# Substitutions in a minibinder against a MalT-like TPR protein

The starting design is a helical minibinder of 91 residues, modelled against the MalT-like TPR region domain-containing protein of Tumebacillus avium, or possibly one domain of it.

Target: MRSNKTASVRKVNYSEALVYASKRGNTELTMILLENLILEAEVQLSLREWGQARNKARLLLQRLPDPKHVYAGRAHRILGFVDFQKHKPKRGLQHFEKALVIFDQHDLFDLYRDVTLHLSHHLAEQGQYEEAFQRLIDLDDKLVKSLIRRGVVVFSKKFIAE

Starting design: SEELAKLILDNQLDKEDVVSIMKSMLDEVGDSLFGAIQVYDEVMTALHIAKFLVENSGDDSEEAKEALERLDKAKKAAQAEFKEVFKERSQ

Structure prediction before any mutation:
Amino acid sequence: MRSNKTASVRKVNYSEALVYASKRGNTELTMILLENLILEAEVQLSLREWGQARNKARLLLQRLPDPKHVYAGRAHRILGFVDFQKHKPKRGLQHFEKALVIFDQHDLFDLYRDVTLHLSHHLAEQGQYEEAFQRLIDLDDKLVKSLIRRGVVVFSKKFIAE
Amino acid sequence: SEELAKLILDNQLDKEDVVSIMKSMLDEVGDSLFGAIQVYDEVMTALHIAKFLVENSGDDSEEAKEALERLDKAKKAAQAEFKEVFKERSQ
């Protein structure tokens, strides 16, 4: 017999579950747990649950074997947002920078754009207008790659209209 | 942004037209600094889509070259206008 209802399951203690997976050398379970952890942290961020989102992002970075993994980029994005909300702009900028490097390495344009727009916003709030604007200009270099990946639809519309 | 790109190409909009559209979009977001950043991103994306479409149409006529030059000028004009607004809203 198999129970599949997640709504009837106790909340996951991620720290304990990750320790369990590590002790057994179960890399697959580790990555499943880390995926769930980052998804929950992102929901908590959207709900403005700053402390809980931060704690989950920090735990993820502690347990993630590869610090250049996409999940690390997503965790740094969360930590950046929380740091700006908590008036720690220097630390927030450092996290956004780490997220940008990771998203660029993985060619994840939508995530790269999202962090860039928010980074530019916070740089401007810090009085760093020239750097903020330059980041928006630099985003142009990434658009070409994104257009190639999405461009089939855009090409079809232009080609048909003529 | 794709819809705006089509509008720009179909109507052969010049830099004054694009700046006017961007100003209207900027008015809609009020004094929001982040809203202005989002408007900039949408306008620049539309101009890059439009340029990409002309570049990959296979058309190397003088009309196509004029369209590319017009789009480059529109991009520069929109960037200049946004820089002024961005500084103002950033205080």
């Amino acid at each position: 017999m198999r129970s599949n209802k997640t709504a009837s399951v106790r909340k996951v203690n991620y720290s304990e579950a990750l320790v369990y997976a590590s002790k057994r050398g179960n890399t697959e379970l580790t990555m499943i747990l880390l995926e769930n952890l980052i998804l929950e942290a992102e929901v908590q961020l959207s709900l403005r649950e700053w402390g809980q989102a931060r704690n989950k992002a920090r735990l993820l970075l502690q347990r993630l074997p590869d610090p250049k993994h996409v999940y690390a980029g997503r965790a740094h994005r969360i930590l950046g947002f929380v740091d700006f909300q908590k008036h720690k702009p220097k630390r927030g900028l450092q996290h956004f920078e780490k997220a940008l490097v990771i998203f660029d390495q993985h060619d994840l344009f939508d995530l790269y754009r999202d962090v860039t727009l928010h980074l530019s916003h916070h740089l401007a709030e810090q009085g760093q207008y020239e750097e903020a604007f330059q980041r928006l200009i630099d985003l142009d270099d990434k658009l070409v790659k994104s257009l190639i990946r999405r461009g089939v639809v855009v090409f079809s519309k232009k080609f048909i209209a003529e | 942004s794709e819809e705006l790109a089509k509008l720009i190409l179909d109507n052969q909009l010049d830099k004054e037209d694009v700046v006017s559209i961007m100003k209207s979009m900027l008015d809609e977001v009020g004094d929001s600094l982040f809203g202005a950043i989002q408007v900039y991103d949408e306008v620049m994306t539309a101009l890059h889509i439009a340029k990409f479409l002309v570049e990959n149409s296979g058309d190397d006529s003088e009309e196509a070259k004029e369209a590319l030059e017009r789009l480059d000028k529109a991009k520069k004009a929109a960037q200049a206008e946004f820089k002024e607004v961005f500084k103002e809203r950033s205080q």

The binder's helix 3 runs along a helical surface of the target, from H121 past L136 to L147, while its helix 4 lies against target Y129 and F133. Binder D41 and K75 form salt bridges with target R113 and D140, respectively.

All structures and outcomes here come from computation, not experiment. Each step alters the template, the best design so far, and is compared with it.

## Y40W, F82I and K83V

Binder Y40 and F82 both rest on target F133 and L136, and K83 touches F133. Substituting all three is predicted to be very harmful. W40 retains only L136, while I82 and V83 contact F133. Reshaping this aromatic cluster may spoil its fit, though no single substitution can be blamed.

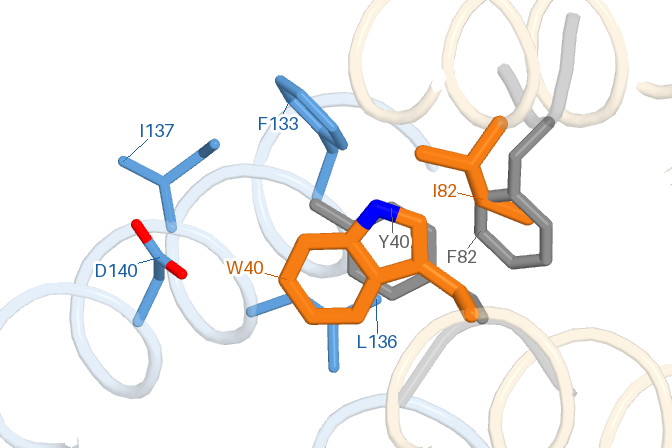
Y40W and F82I beside target F133, L136, I137 and D140, with old side chains gray, new ones orange and target residues blue. Each close-up shows one of several predicted models, with close polar atoms joined by dashes; the text counts only contacts that most of the models share.

## F52Q

Binder F52, in helix 3, lies against target L147. With glutamine here, the design is predicted to bind far more weakly. Q52 still reaches L147, but the binder shifts, separating its H48 from target D140 and its I49 from L147. A polar amide probably covers this hydrophobic patch less well than a phenyl ring.

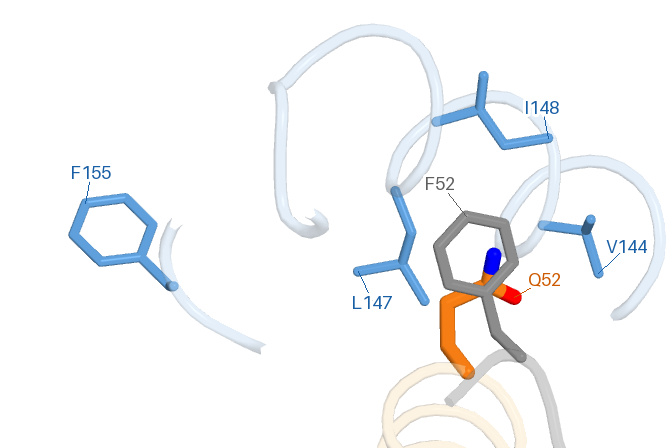
F52Q with target V144, L147, I148 and F155.

## I49E

One helical turn earlier, binder I49 also touches target L147. Glutamate is predicted to be severely harmful, and the binder can no longer be placed reliably. The likely cost is burying a charge against a leucine that cannot compensate for lost water.

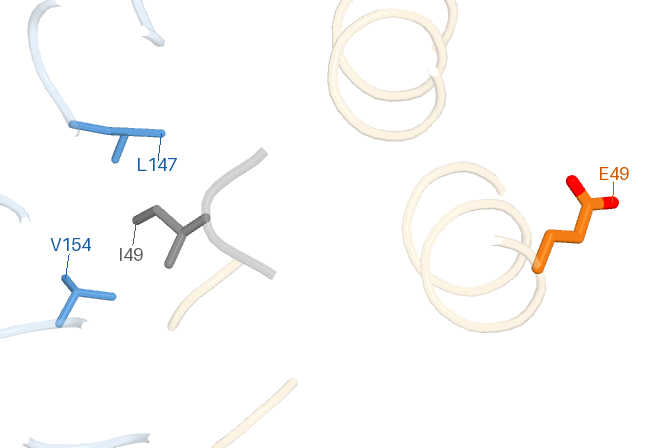
I49E laid onto the template's pose, with target L147 and V154.

## A5V

Binder A5, in helix 1, has no consistent contact with the target. The valine variant is predicted to bind more tightly and becomes the template. V5 makes no consistent contact either, so the contacts leave the gain unexplained.

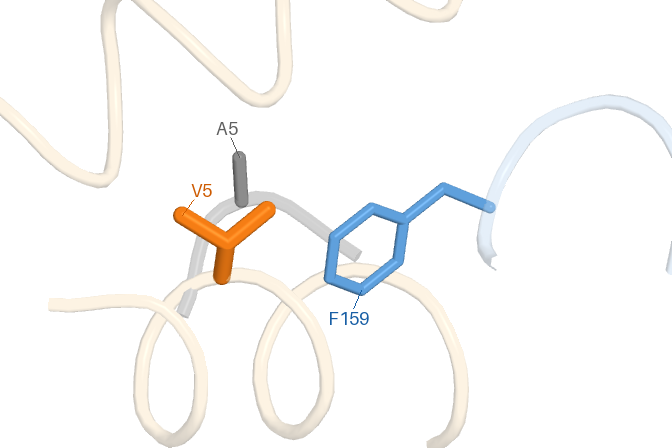
A5V with target F159.

## V5A, Y40W and K87N

In this template, binder V5 is clear of the target, Y40 touches target F133 and L136 and hydrogen-bonds to D140, and K87 rests on target Y129. Much weaker binding is predicted for the combination. The binder moves, N87 loses Y129, and W40 adds target I137 but gives up the hydrogen bond. Tryptophan may suit this site poorly, although the return to A5 also undoes the earlier gain.

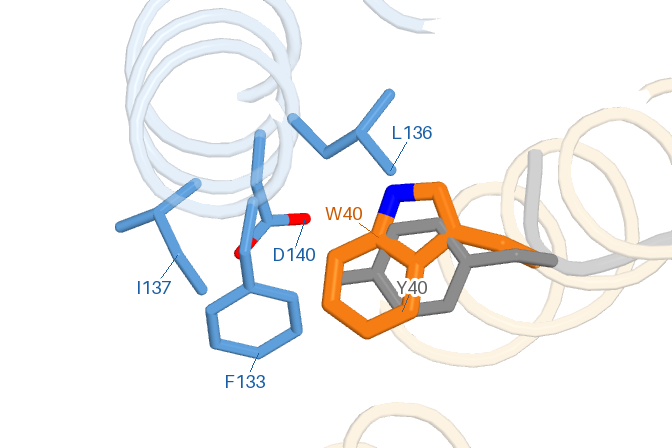
Y40W with target F133, L136, I137 and D140.

## E2S, L9A and D41Y

Binder E2 and L9, in helix 1, touch target F155 and F159, respectively. Binder D41 contacts target L117 and pairs with R113. Together the substitutions are predicted to be strongly harmful. S2 and A9 lose their contacts, and Y41 lies against target F109, R113 and L139 without a salt bridge. Either the trimming of helix 1 or the bulk of tyrosine could be responsible.

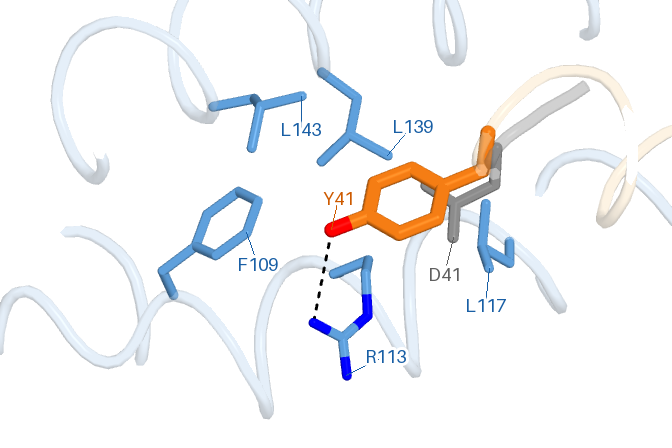
D41Y with target F109, R113, L117, L139 and L143.

## I49V, K75M and F86L

Binder I49 touches target L147, K75 no longer has a steady partner, and F86 sits among target A124, Y129, A132 and F133. This set is predicted to be helpful, and all three substitutions enter the template. V49 keeps L147, M75 stays clear, and L86 keeps all but A124. Binder L33 now reaches target A124 and E125, and binder Q79 reaches target I137. Smaller hydrophobic side chains may let the helices settle better, but the individual contributions are unknown.

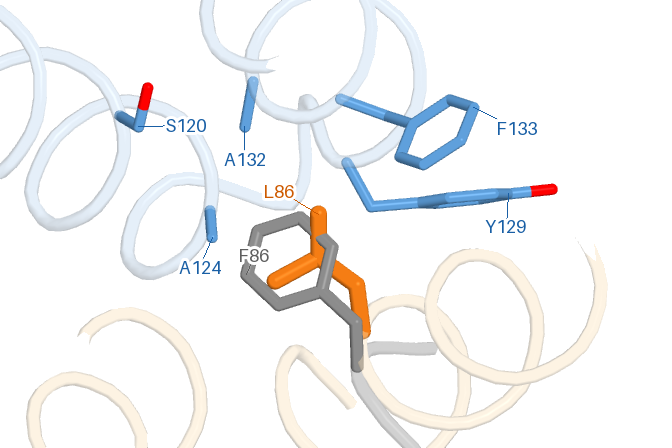
F86L with target S120, A124, Y129, A132 and F133.

## S1V, L33V and L53D

Binder L33 lies against target H121, A124 and E125, whereas S1 and L53 make no lasting contact. The three substitutions are predicted to be harmless, with no clear gain, so the template stands. V33 retains only H121, D53 grazes target V153, V154 and F155, and binder Q79 picks up target F133. The longer reach of leucine at 33 seems dispensable, at least in this combination.

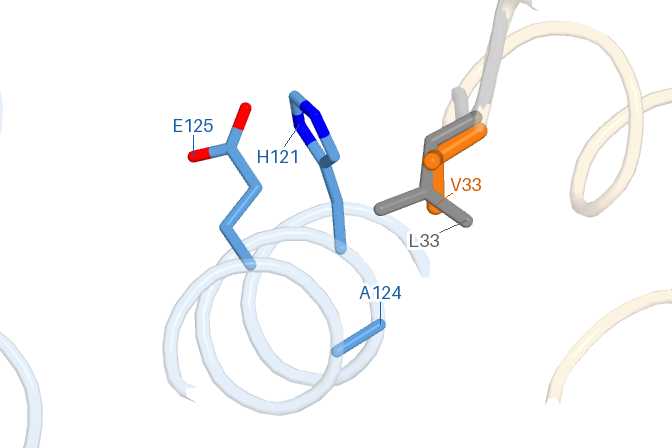
L33V with target H121, A124 and E125.

## E2V, F34I and Q79V

Binder E2 brushes target K158, and F34 rests on target L117, H118 and H121. Binder Q79 touches target I137 and hydrogen-bonds to D140. This variant is predicted to bind much more weakly, and no dependable complex emerges. Losing the ring against the histidines or the amide beside D140 could each explain this.

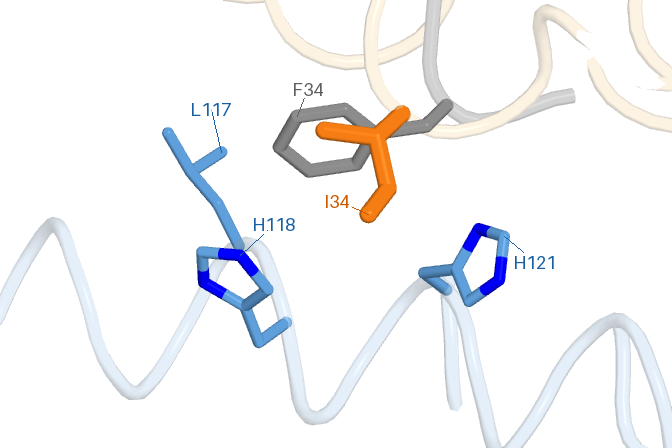
F34I with target L117, H118 and H121.

## D41N

Binder D41 touches target L117 and forms the salt bridge with R113. Asparagine leaves predicted binding about the same and is not carried forward. N41 keeps both neighbors without the salt bridge, suggesting that a similarly sized polar group suffices.

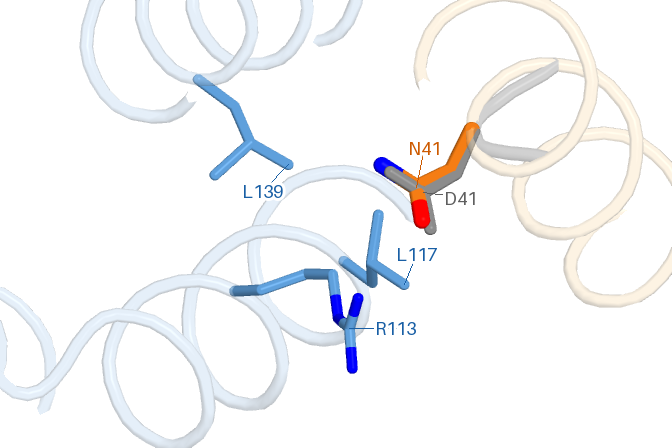
D41N with target R113, L117 and L139.

## E2D, Y40R and K76E

Binder E2 lightly touches target K158, Y40 contacts target L136 and hydrogen-bonds to D140, and K76 has no steady partner. The prediction is that these substitutions are very harmful, leaving the binder's placement uncertain. Arginine could in principle pair with D140, but may be a poor replacement for a ring beside L136. Its effect cannot be separated from the others.

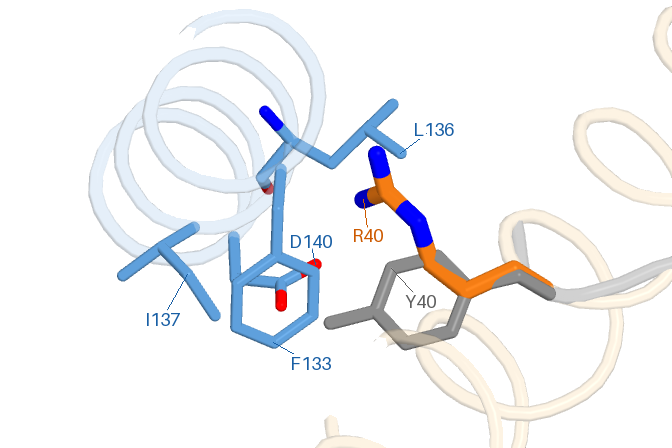
Y40R laid onto the template's pose, with target F133, L136, I137 and D140.

## D41E, M44Y and L86M

Binder D41 pairs with target R113, M44 lies against target D140, and L86 contacts target Y129, A132 and F133. Predicted binding is far weaker after these substitutions. E41 keeps the salt bridge and Y44 stays on D140, but M86 trades A132 and F133 for target A124. The binder shifts, and its T45 and H48 replace Y40 in hydrogen-bonding to D140. Larger side chains on helix 3 may displace it, at a cost the new bonds do not repay.

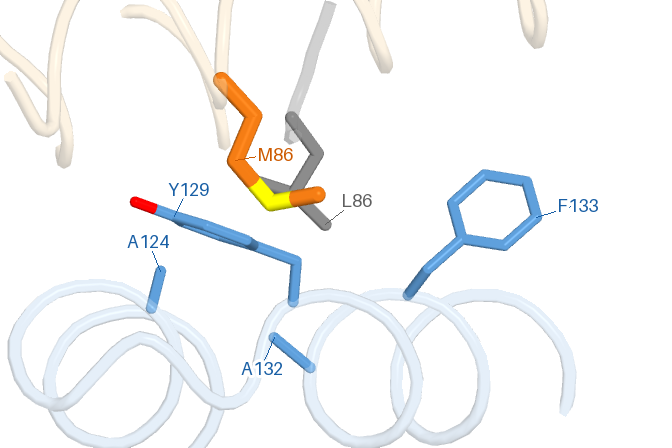
L86M with target A124, Y129, A132 and F133.

## S1M, Y40N and F52H

Binder S1 is free of the target, Y40 engages target L136 and D140, and F52 covers target L147, I148 and V152. The combination is predicted to be highly harmful. N40 only skims L136 and lacks the hydrogen bond, while H52 loses V152. Smaller, more polar residues probably cover both hydrophobic patches poorly, consistent with F52Q.

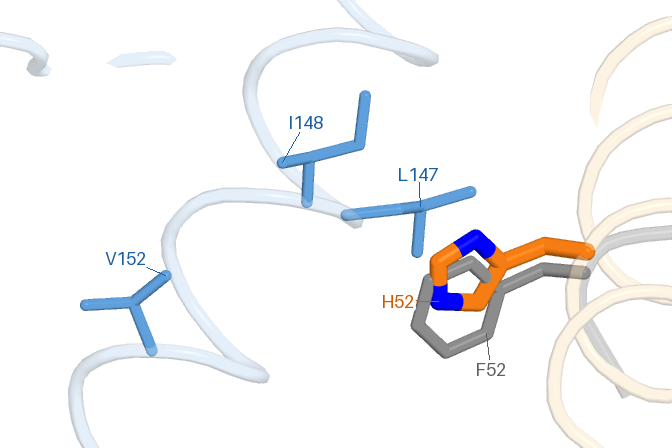
F52H with target L147, I148 and V152.

## H48N

Binder H48 touches target D140, L143 and V144. Asparagine is predicted to be harmless but no better, and the template is kept. N48 holds L143 and V144 while losing D140, so that contact appears to add little.

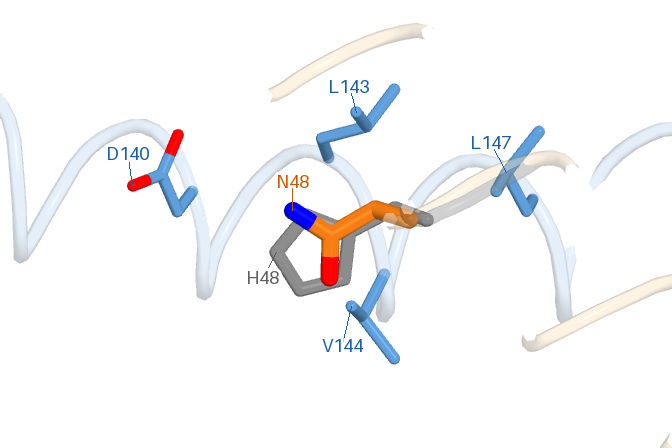
H48N with target D140, L143, V144 and L147.

## L33N, L53A and K87I

Binder L33 contacts target H121, A124 and E125, L53 has no lasting contact, and K87 leans on target Y129. The variant is predicted to bind far more weakly, with no convincing arrangement on the target. Since valine was tolerated at 33, asparagine's polarity may matter more than its size, though the other substitutions could contribute.

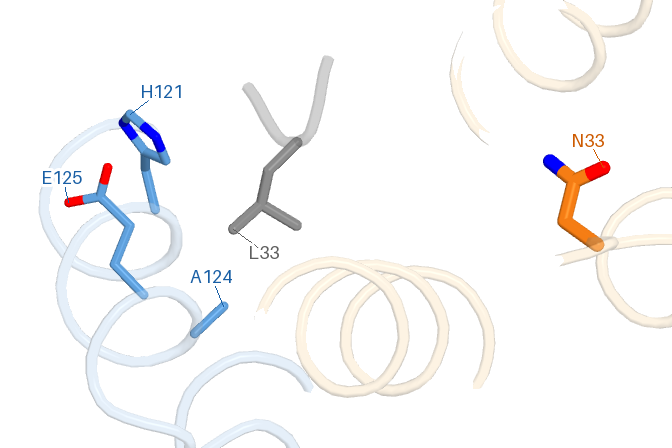
L33N laid onto the template's pose, with target H121, A124 and E125.

## The final design and what the target favors

The best design carries A5V, I49V, K75M and F86L. It is predicted to bind more tightly than the starting design, with a confidently modelled interface.

Final design: SEELVKLILDNQLDKEDVVSIMKSMLDEVGDSLFGAIQVYDEVMTALHVAKFLVENSGDDSEEAKEALERLDKAMKAAQAEFKEVLKERSQ

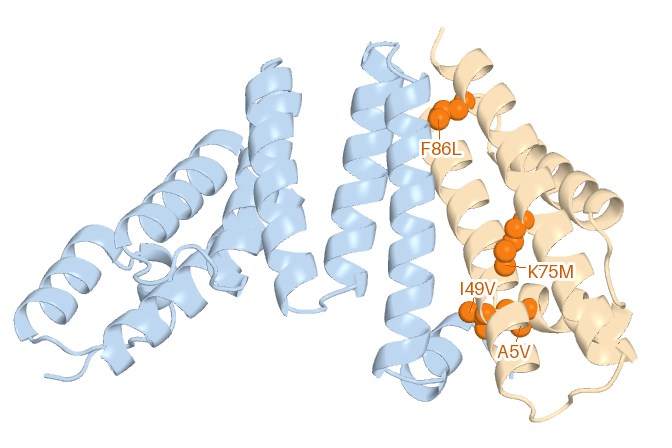
The final complex, with the target pale blue, the binder pale orange and side chains that differ from the start as orange spheres.

The predictions favor a largely hydrophobic interface carried by helices 3 and 4. The clearest evidence is at target L147, which calls for a nonpolar residue such as valine or isoleucine at binder position 49 and phenylalanine at 52. Glutamate at 49 and glutamine at 52 are best avoided. Valine is favored over alanine at binder position 5, for reasons the contacts do not reveal.

Combined substitutions suggest, less firmly, keeping binder Y40 between target L136 and D140, since every variant replacing it fares much worse. They also support nonpolar 33 and aromatic F34 against target H121, F82 and L86 around target F133, and Q79 beside target D140. Binder I37 contacts target L117 and L136 but is untested. Positions 41 and 48 each accept asparagine, while larger residues at 41 appear only in poorer combinations. Overall, the predictions favor preserving a close nonpolar fit over adding bulk or charge within it.